# Reshaping a nanobody interface against a Sporolactobacillus DUF771 protein

The starting design was a 119-residue nanobody (VHH), modelled with all three CDR loops and part of its framework against a largely helical surface of a DUF771 domain-containing protein from Sporolactobacillus. Every structure and binding outcome here was predicted by computer rather than measured.

Target sequence: MEQDKTFWNFKDLEQHTGYKYLWLTRNILFRPEWRKKLDADNGGPVFYPRRPGQRWKFIAEPMEQFLKDNFKDLFREAG

Starting nanobody: QVQLQESGGGLVQAGGSLRLSCAASGTTGSPAIDGWYRQAPGKQREWVAGIFSSGLTAYADFVKGRFTISRDNAKNTVFLQMNSLKPEDTAVYYCNRRDSSGSPGGIPWGKGTQVTVSS

The two are predicted to dock like this:
Amino acid sequence: MEQDKTFWNFKDLEQHTGYKYLWLTRNILFRPEWRKKLDADNGGPVFYPRRPGQRWKFIAEPMEQFLKDNFKDLFREAG
Amino acid sequence: QVQLQESGGGLVQAGGSLRLSCAASGTTGSPAIDGWYRQAPGKQREWVAGIFSSGLTAYADFVKGRFTISRDNAKNTVFLQMNSLKPEDTAVYYCNRRDSSGSPGGIPWGKGTQVTVSS
């Protein structure tokens, strides 16, 4: 079944970035400095689950653009 | 253990082009991220370009369409095609690779490859 390119689920984000759920949530999605930009409630591309059982949803194009625009800061080199 | 070897640097006139290569050994397939970085004397190492496992690419603002990062998975090699080079691009260029863990103590930096752009 062909996947909707307009929206990503979390597996899509994992495949595009190469990182897994725990890393992405701890280092990006739940960091306050990034969440302010990412949350759809603030105009961003990410629909955060608000209740147990709700799924993550990402607007694909602006999420890709966010990853590109902030690549350096999201994946900062050690030392 | 993964090791990275940069090559392809040299002396080139402003406006010229170079193609850098980063050969990885001791690993298979695509990592989470490959990146190119550069360091001029007396300056901090700065990110130049990155490529995700999906093939999505990202560039620093100063690149302004002049450089292209790419990857050949069959050769386990990452490239940086640098066009319209300027004297301010003079630096040692390094590649680096991050796995899915994102560990800061991942792969050691290599020796890099010198790029010198004459005016």

Numbering is sequential along each chain and follows no antibody scheme. At the centre, binder I33, W47, F52 and A58 gathered around target F71, with I33 and F52 also reaching target F75. In CDR2, S53 and S54 hydrogen-bonded to the target backbone at Q15, H16 and G18. Binder Y37, R98, P104 and W109 covered the target's F75 to A78 stretch.

Each step mutated the best nanobody so far, called the reference, and was compared with it.

## The loops around the central patch

Step 1, L56I, left predicted binding essentially unchanged. Both isomers lay against target E64 and K68, whose side chains offer nonpolar stems beneath their charged tips. Binder W109 shifted from target E77 to G79 without evident benefit, and leucine stayed.

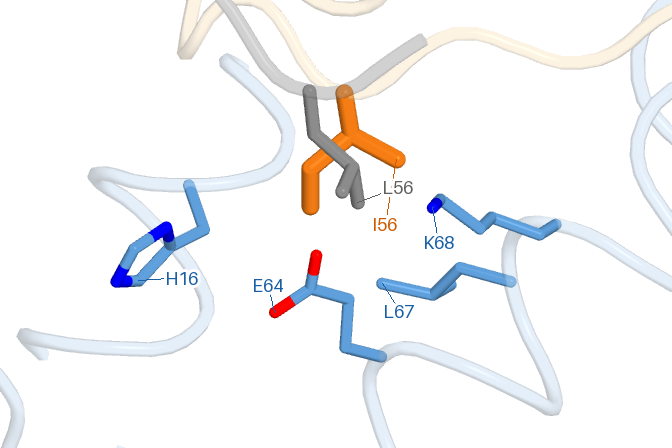
L56I beside target H16, E64, L67 and K68, with the old side chain in gray, the new one in orange and target residues in blue. Only one of the repeated predictions is pictured each time, with dashes for its possible hydrogen bonds; the text counts only contacts that most of the models share.

In step 2, G105L was predicted to weaken binding. This CDR3 glycine had no consistent contact with the target, and the mutant could not be placed reliably. The loop may need glycine's backbone freedom, but the contacts offer no explanation.

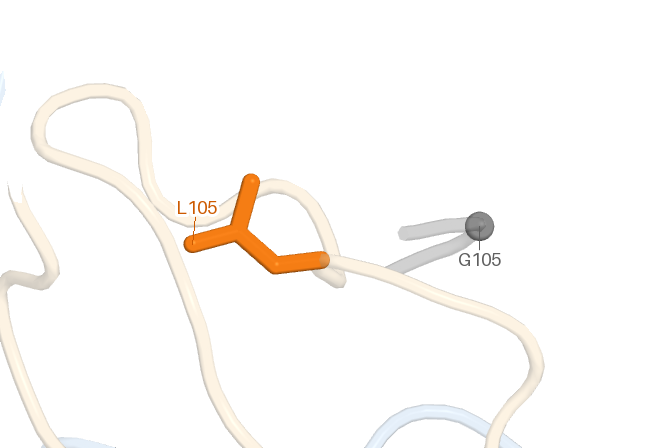
G105L laid onto the reference pose, with no target residue near enough to draw.

Predicted binding was also reduced by D99K in step 3. The CDR3 aspartate had only grazed target Y19, yet with lysine the binding geometry became uncertain. Reversing the charge may have disturbed the loop itself.

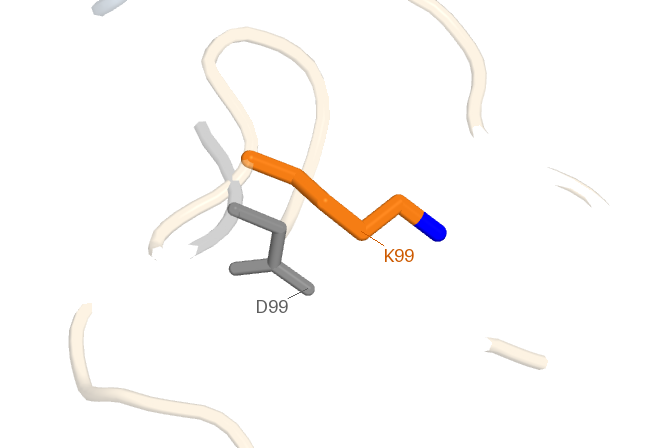
D99K, with no target residue within drawing range.

Step 4 introduced T57W, which was predicted to weaken binding. Threonine sat at the fringe of the interface near target K68, and the mutant gave no dependable complex. A bulky indole may be hard to accommodate in this part of CDR2.

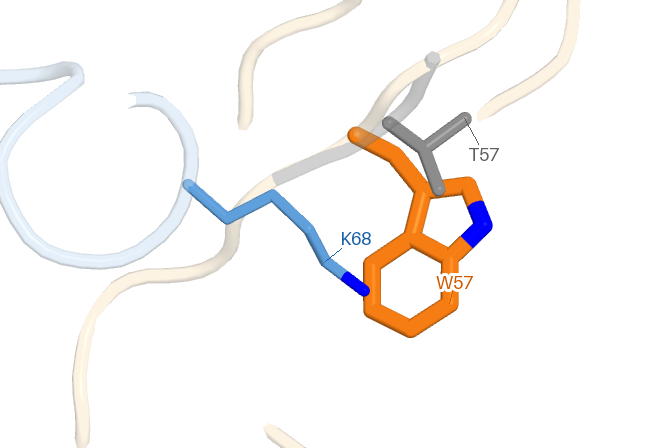
T57W beside target K68.

With L56F in step 5, predicted binding was reduced. Leucine had fitted against target E64 and K68, whereas the phenylalanine variant had no well-defined placement. A rigid ring probably suits that helix surface less than a compact aliphatic group.

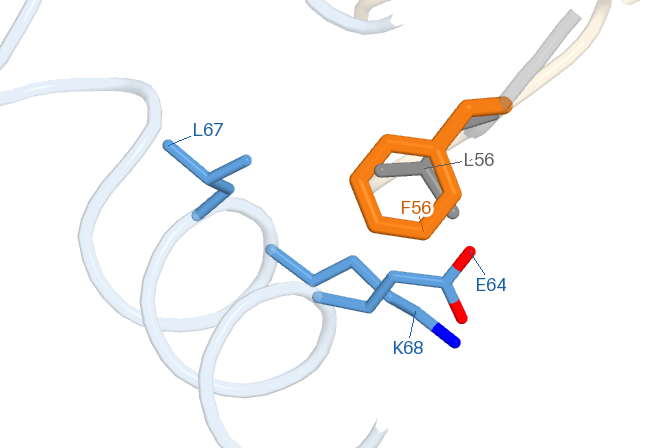
L56F superimposed on the reference pose, near target E64, L67 and K68.

I33F, in step 6, was predicted to weaken binding too. Isoleucine had nestled among target Y19, F71 and F75. Adding a ring to an aromatic cluster can look attractive, but rings need room and a suitable angle. The mutant's pose was unreliable, so poor fit is only an inference.

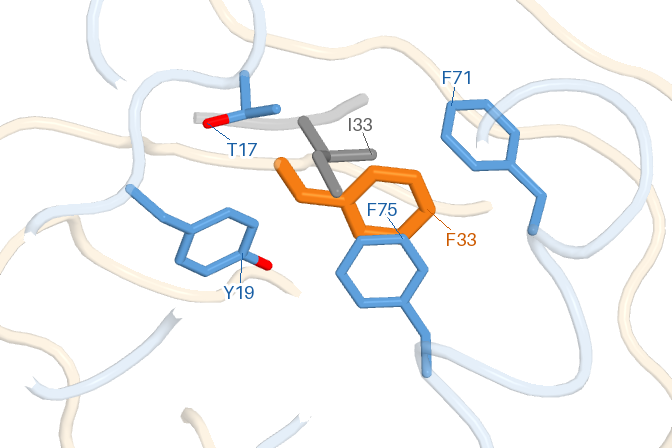
I33F among target T17, Y19, F71 and F75.

Step 7, S54R, reduced predicted binding. Serine had rested on target H16 and hydrogen-bonded to its backbone, while arginine yielded no convincing arrangement. Such a close approach to the target's main chain may leave little space for a long, charged residue.

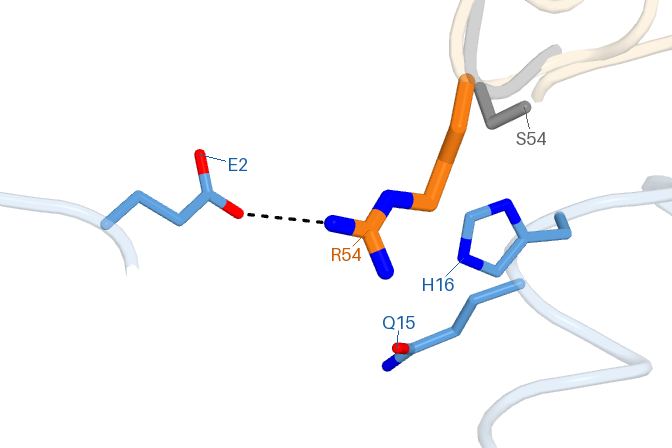
S54R with target E2, Q15 and H16.

The A58F mutation of step 8 was predicted to weaken binding. Alanine's methyl group had tucked against target K68 and F71, and with phenylalanine the nanobody's position became doubtful. The methyl may already have filled the available space.

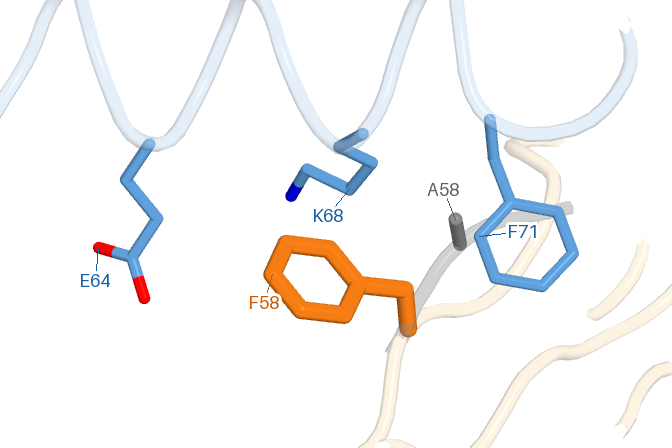
A58F next to target E64, K68 and F71.

In step 9, S54N lowered predicted binding. Asparagine can form hydrogen bonds, but no trustworthy pose emerged to show it replacing serine's bond to target H16. Together with the arginine result, this suggested that even modest growth here was unwelcome. The starting design remained the reference.

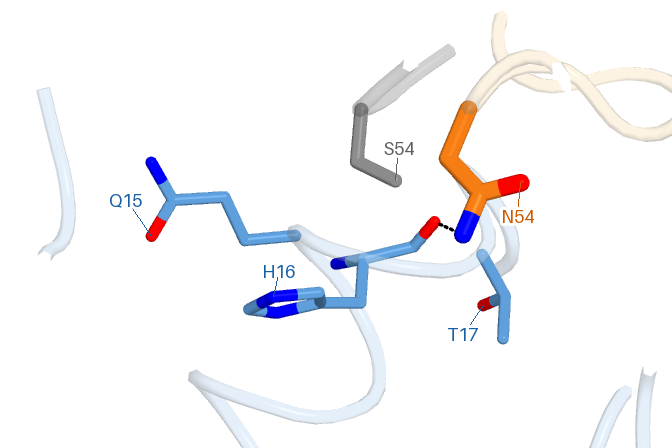
S54N alongside target Q15, H16 and T17.

Step 10 made the mutation I33M, which was predicted to strengthen binding greatly. Methionine kept the contacts with target Y19, F71 and F75 and also reached L74. Around it, binder Y37 and N96 gained contact with target F75, binder F52 traded target F75 for L74, and binder W109 left target E77. A longer, unbranched side chain can plausibly thread between aromatic rings in a way that neither isoleucine nor phenylalanine can. The I33M design became the reference.

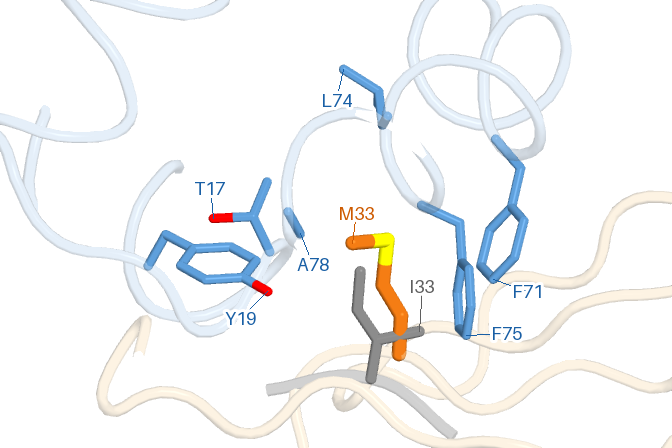
I33M surrounded by target T17, Y19, F71, L74, F75 and A78.

## The rim near target H16, Y19 and K68

Predicted binding improved with S54G in step 11. Serine's hydrogen bond and packing with target H16 gave way to a glancing approach to Q15 and H16, and binder R98 lost a contact with target G79. These losses do not explain the gain. Glycine may let the CDR2 turn sit with less strain, which would also fit the poorer results with larger residues. S54G was carried forward with I33M.

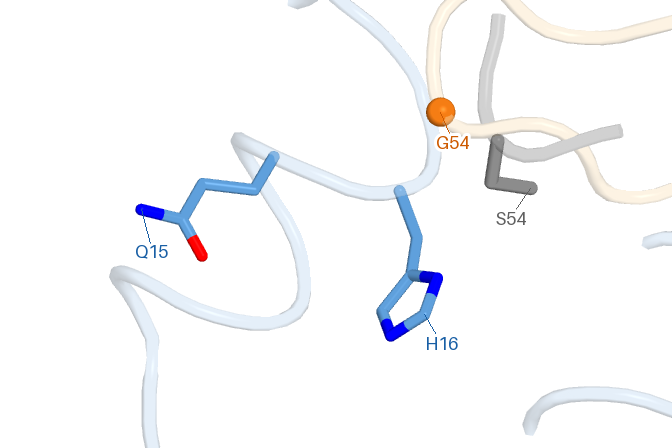
S54G facing target Q15 and H16.

At step 12, S100F was predicted to weaken binding sharply. The CDR3 serine had merely brushed target Y19, and the mutant could not be positioned with any certainty. Crowding or a change in loop shape is possible, though the contacts do not account for so large a loss.

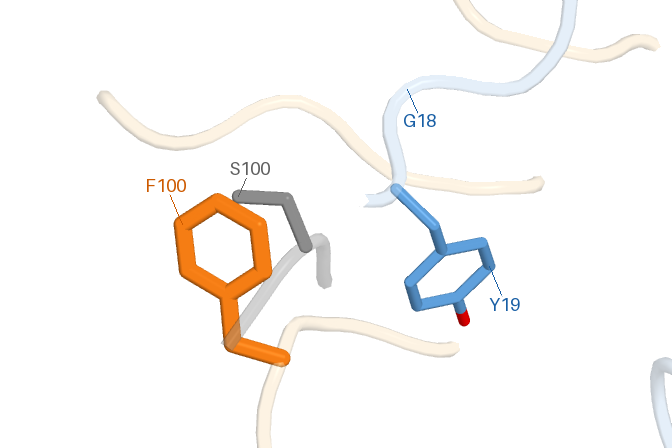
S100F overlaid on the reference pose, near target G18 and Y19.

Step 13 repeated L56I on the I33M+S54G reference, and predicted binding improved. In this background leucine touched target E64 and L67, whereas isoleucine touched H16, E64 and K68, spanning two segments of the target. Binder R98 also regained target G79.

The same mutation had been neutral in step 1, so the intervening changes may have seated CDR2 where isoleucine's shape became useful. A neutral result can therefore be worth revisiting once nearby residues change. The reference was now I33M+S54G+L56I.

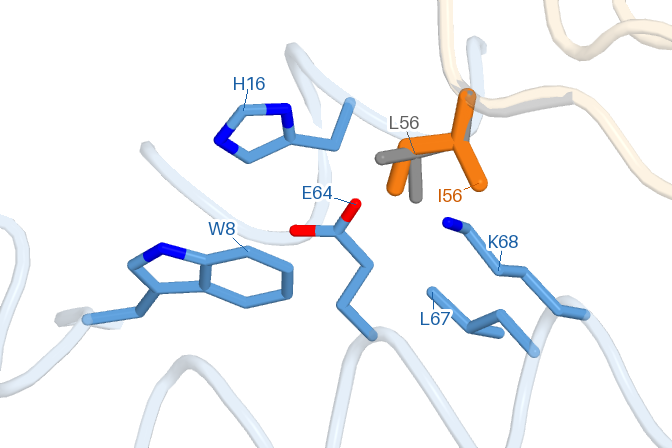
L56I with target W8, H16, E64, L67 and K68.

## CDR1 and CDR2 along the target's helices

D34T in step 14 made no appreciable difference to predicted binding. Aspartate and threonine both made only marginal contact with target F71 and F75. Removing a charge beside a hydrophobic patch can help, but this position seemed too peripheral to matter, and aspartate was retained.

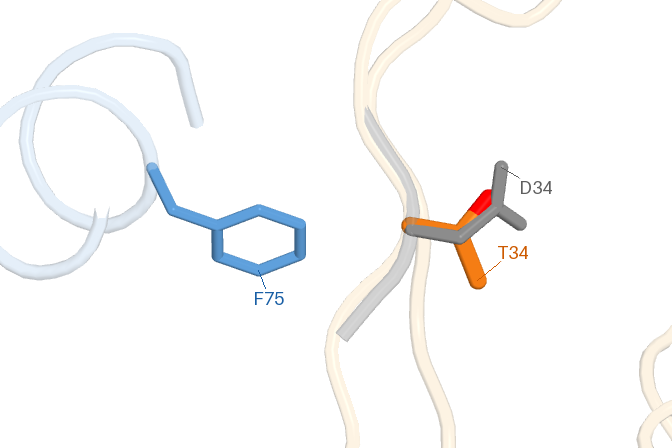
D34T near target F75.

Step 15, I56V, was predicted to weaken binding. Valine still met target H16, E64 and K68, while binder S100 gained target Y19 and binder A32 lost target G18. Being one carbon smaller, valine probably filled the site less snugly despite having the same neighbours.

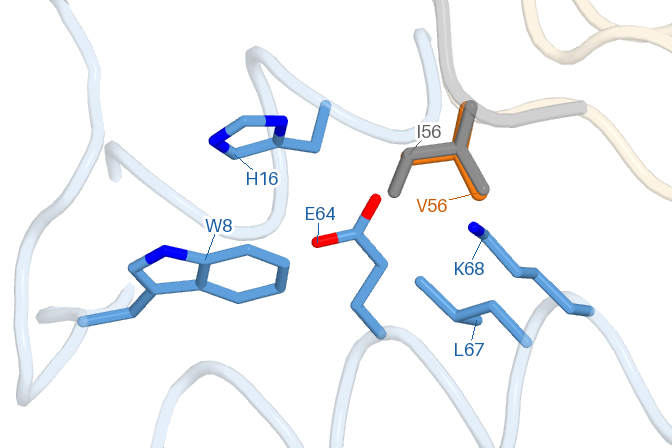
I56V against target W8, H16, E64, L67 and K68.

Predicted binding was about the same after T57A in step 16. Both residues only skimmed target K68, suggesting that threonine's hydroxyl added little. The position tolerated trimming, although it had not accepted tryptophan earlier. The reference kept threonine.

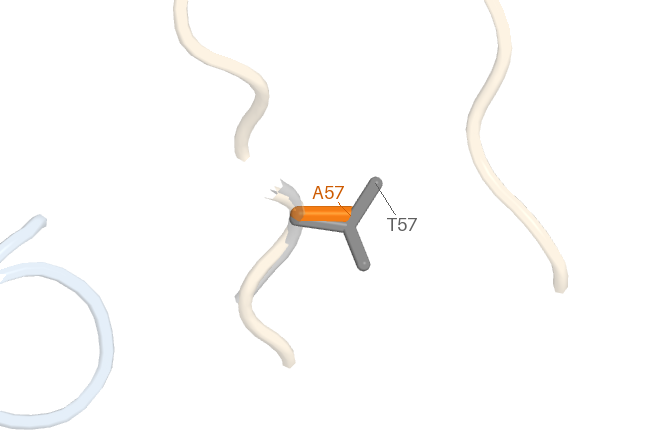
T57A, with no target residue close enough to show.

## CDR3 and the target's C-terminal end

Step 17, P104G, left predicted binding effectively unchanged. Proline no longer had a persistent target contact in this reference, and glycine just approached target A78. Neither appeared to contribute much, so the mutation was not carried forward.

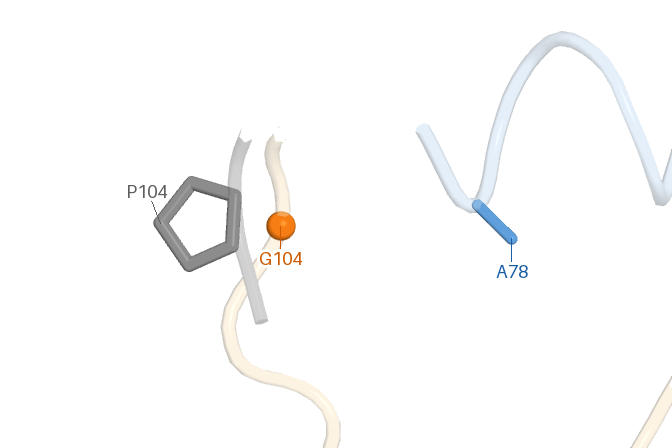
P104G near target A78.

R98V in step 18 had little effect on predicted binding. Valine preserved arginine's packing against target F75, A78 and G79. The hydrogen bond to the target F75 backbone disappeared, but the backbones of binder V98 and M33 now bonded to target Y19. Binder P31 and F52 also gained contact with that tyrosine, while binder A32 lost target G18 and Y19, and binder Y37 lost target F75. These exchanges apparently balanced out, and arginine stayed.

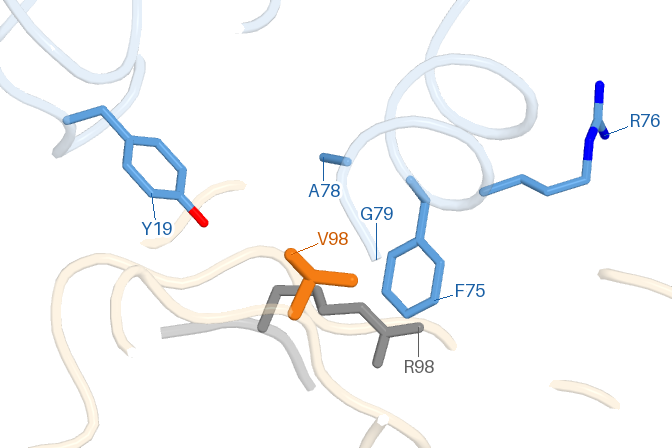
R98V with target Y19, F75, R76, A78 and G79.

In step 19, R98H greatly reduced predicted binding. Histidine hydrogen-bonded to target Y19 and lay against Y19 and W23, giving up arginine's hold on F75, A78 and G79. Binder M33 lost target L74, and binder Y37 and N96 lost target F75, although binder F52 picked up target Y19 and F75. Since valine was tolerated, the likely cause was lost packing on the target's C-terminal end rather than lost charge.

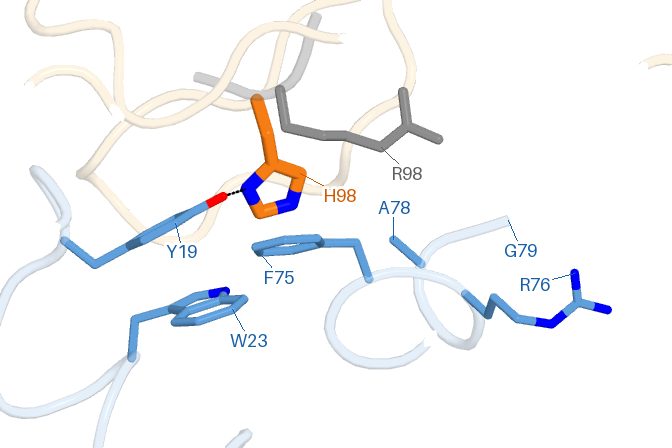
R98H with target Y19, W23, F75, R76, A78 and G79.

## The assembled interface

The best design overall was I33M+S54G+L56I, with a confidently modelled interface and predicted binding much improved over the start.

Final nanobody: QVQLQESGGGLVQAGGSLRLSCAASGTTGSPAMDGWYRQAPGKQREWVAGIFSGGITAYADFVKGRFTISRDNAKNTVFLQMNSLKPEDTAVYYCNRRDSSGSPGGIPWGKGTQVTVSS

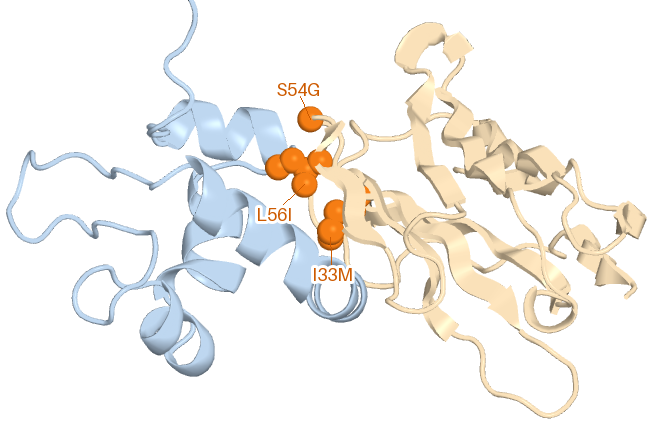
The final complex, with the target in pale blue, the binder in pale orange and the side chains changed by I33M+S54G+L56I as orange spheres.

The predictions favor a binder that closely covers the target's hydrophobic patch of Y19, F71, L74 and F75. Flexible methionine suited binder position 33 best of the residues tried. Binder W47, F52 and the small A58 supported it around target F71, as did binder Y37 and N96 at target F75, though of these only A58 was varied.

In CDR2, they favor glycine at 54, whose backbone hydrogen-bonded to that of target H16 in the final model, and isoleucine at 56, spanning target H16, E64 and K68. In CDR3, position 98 appears to need a side chain that stays against target F75, A78 and G79, as arginine and valine did and histidine did not.

The predictions argue against aromatic bulk at binder positions 33, 56, 57, 58 and 100, larger residues at 54, and shortening 56 to valine. They also disfavor lysine at 99 and leucine at 105, despite little direct contact at either. Overall, they favor flexible or compact aliphatic side chains at the packing positions 33 and 56, and small residues where CDR2 runs close to the target.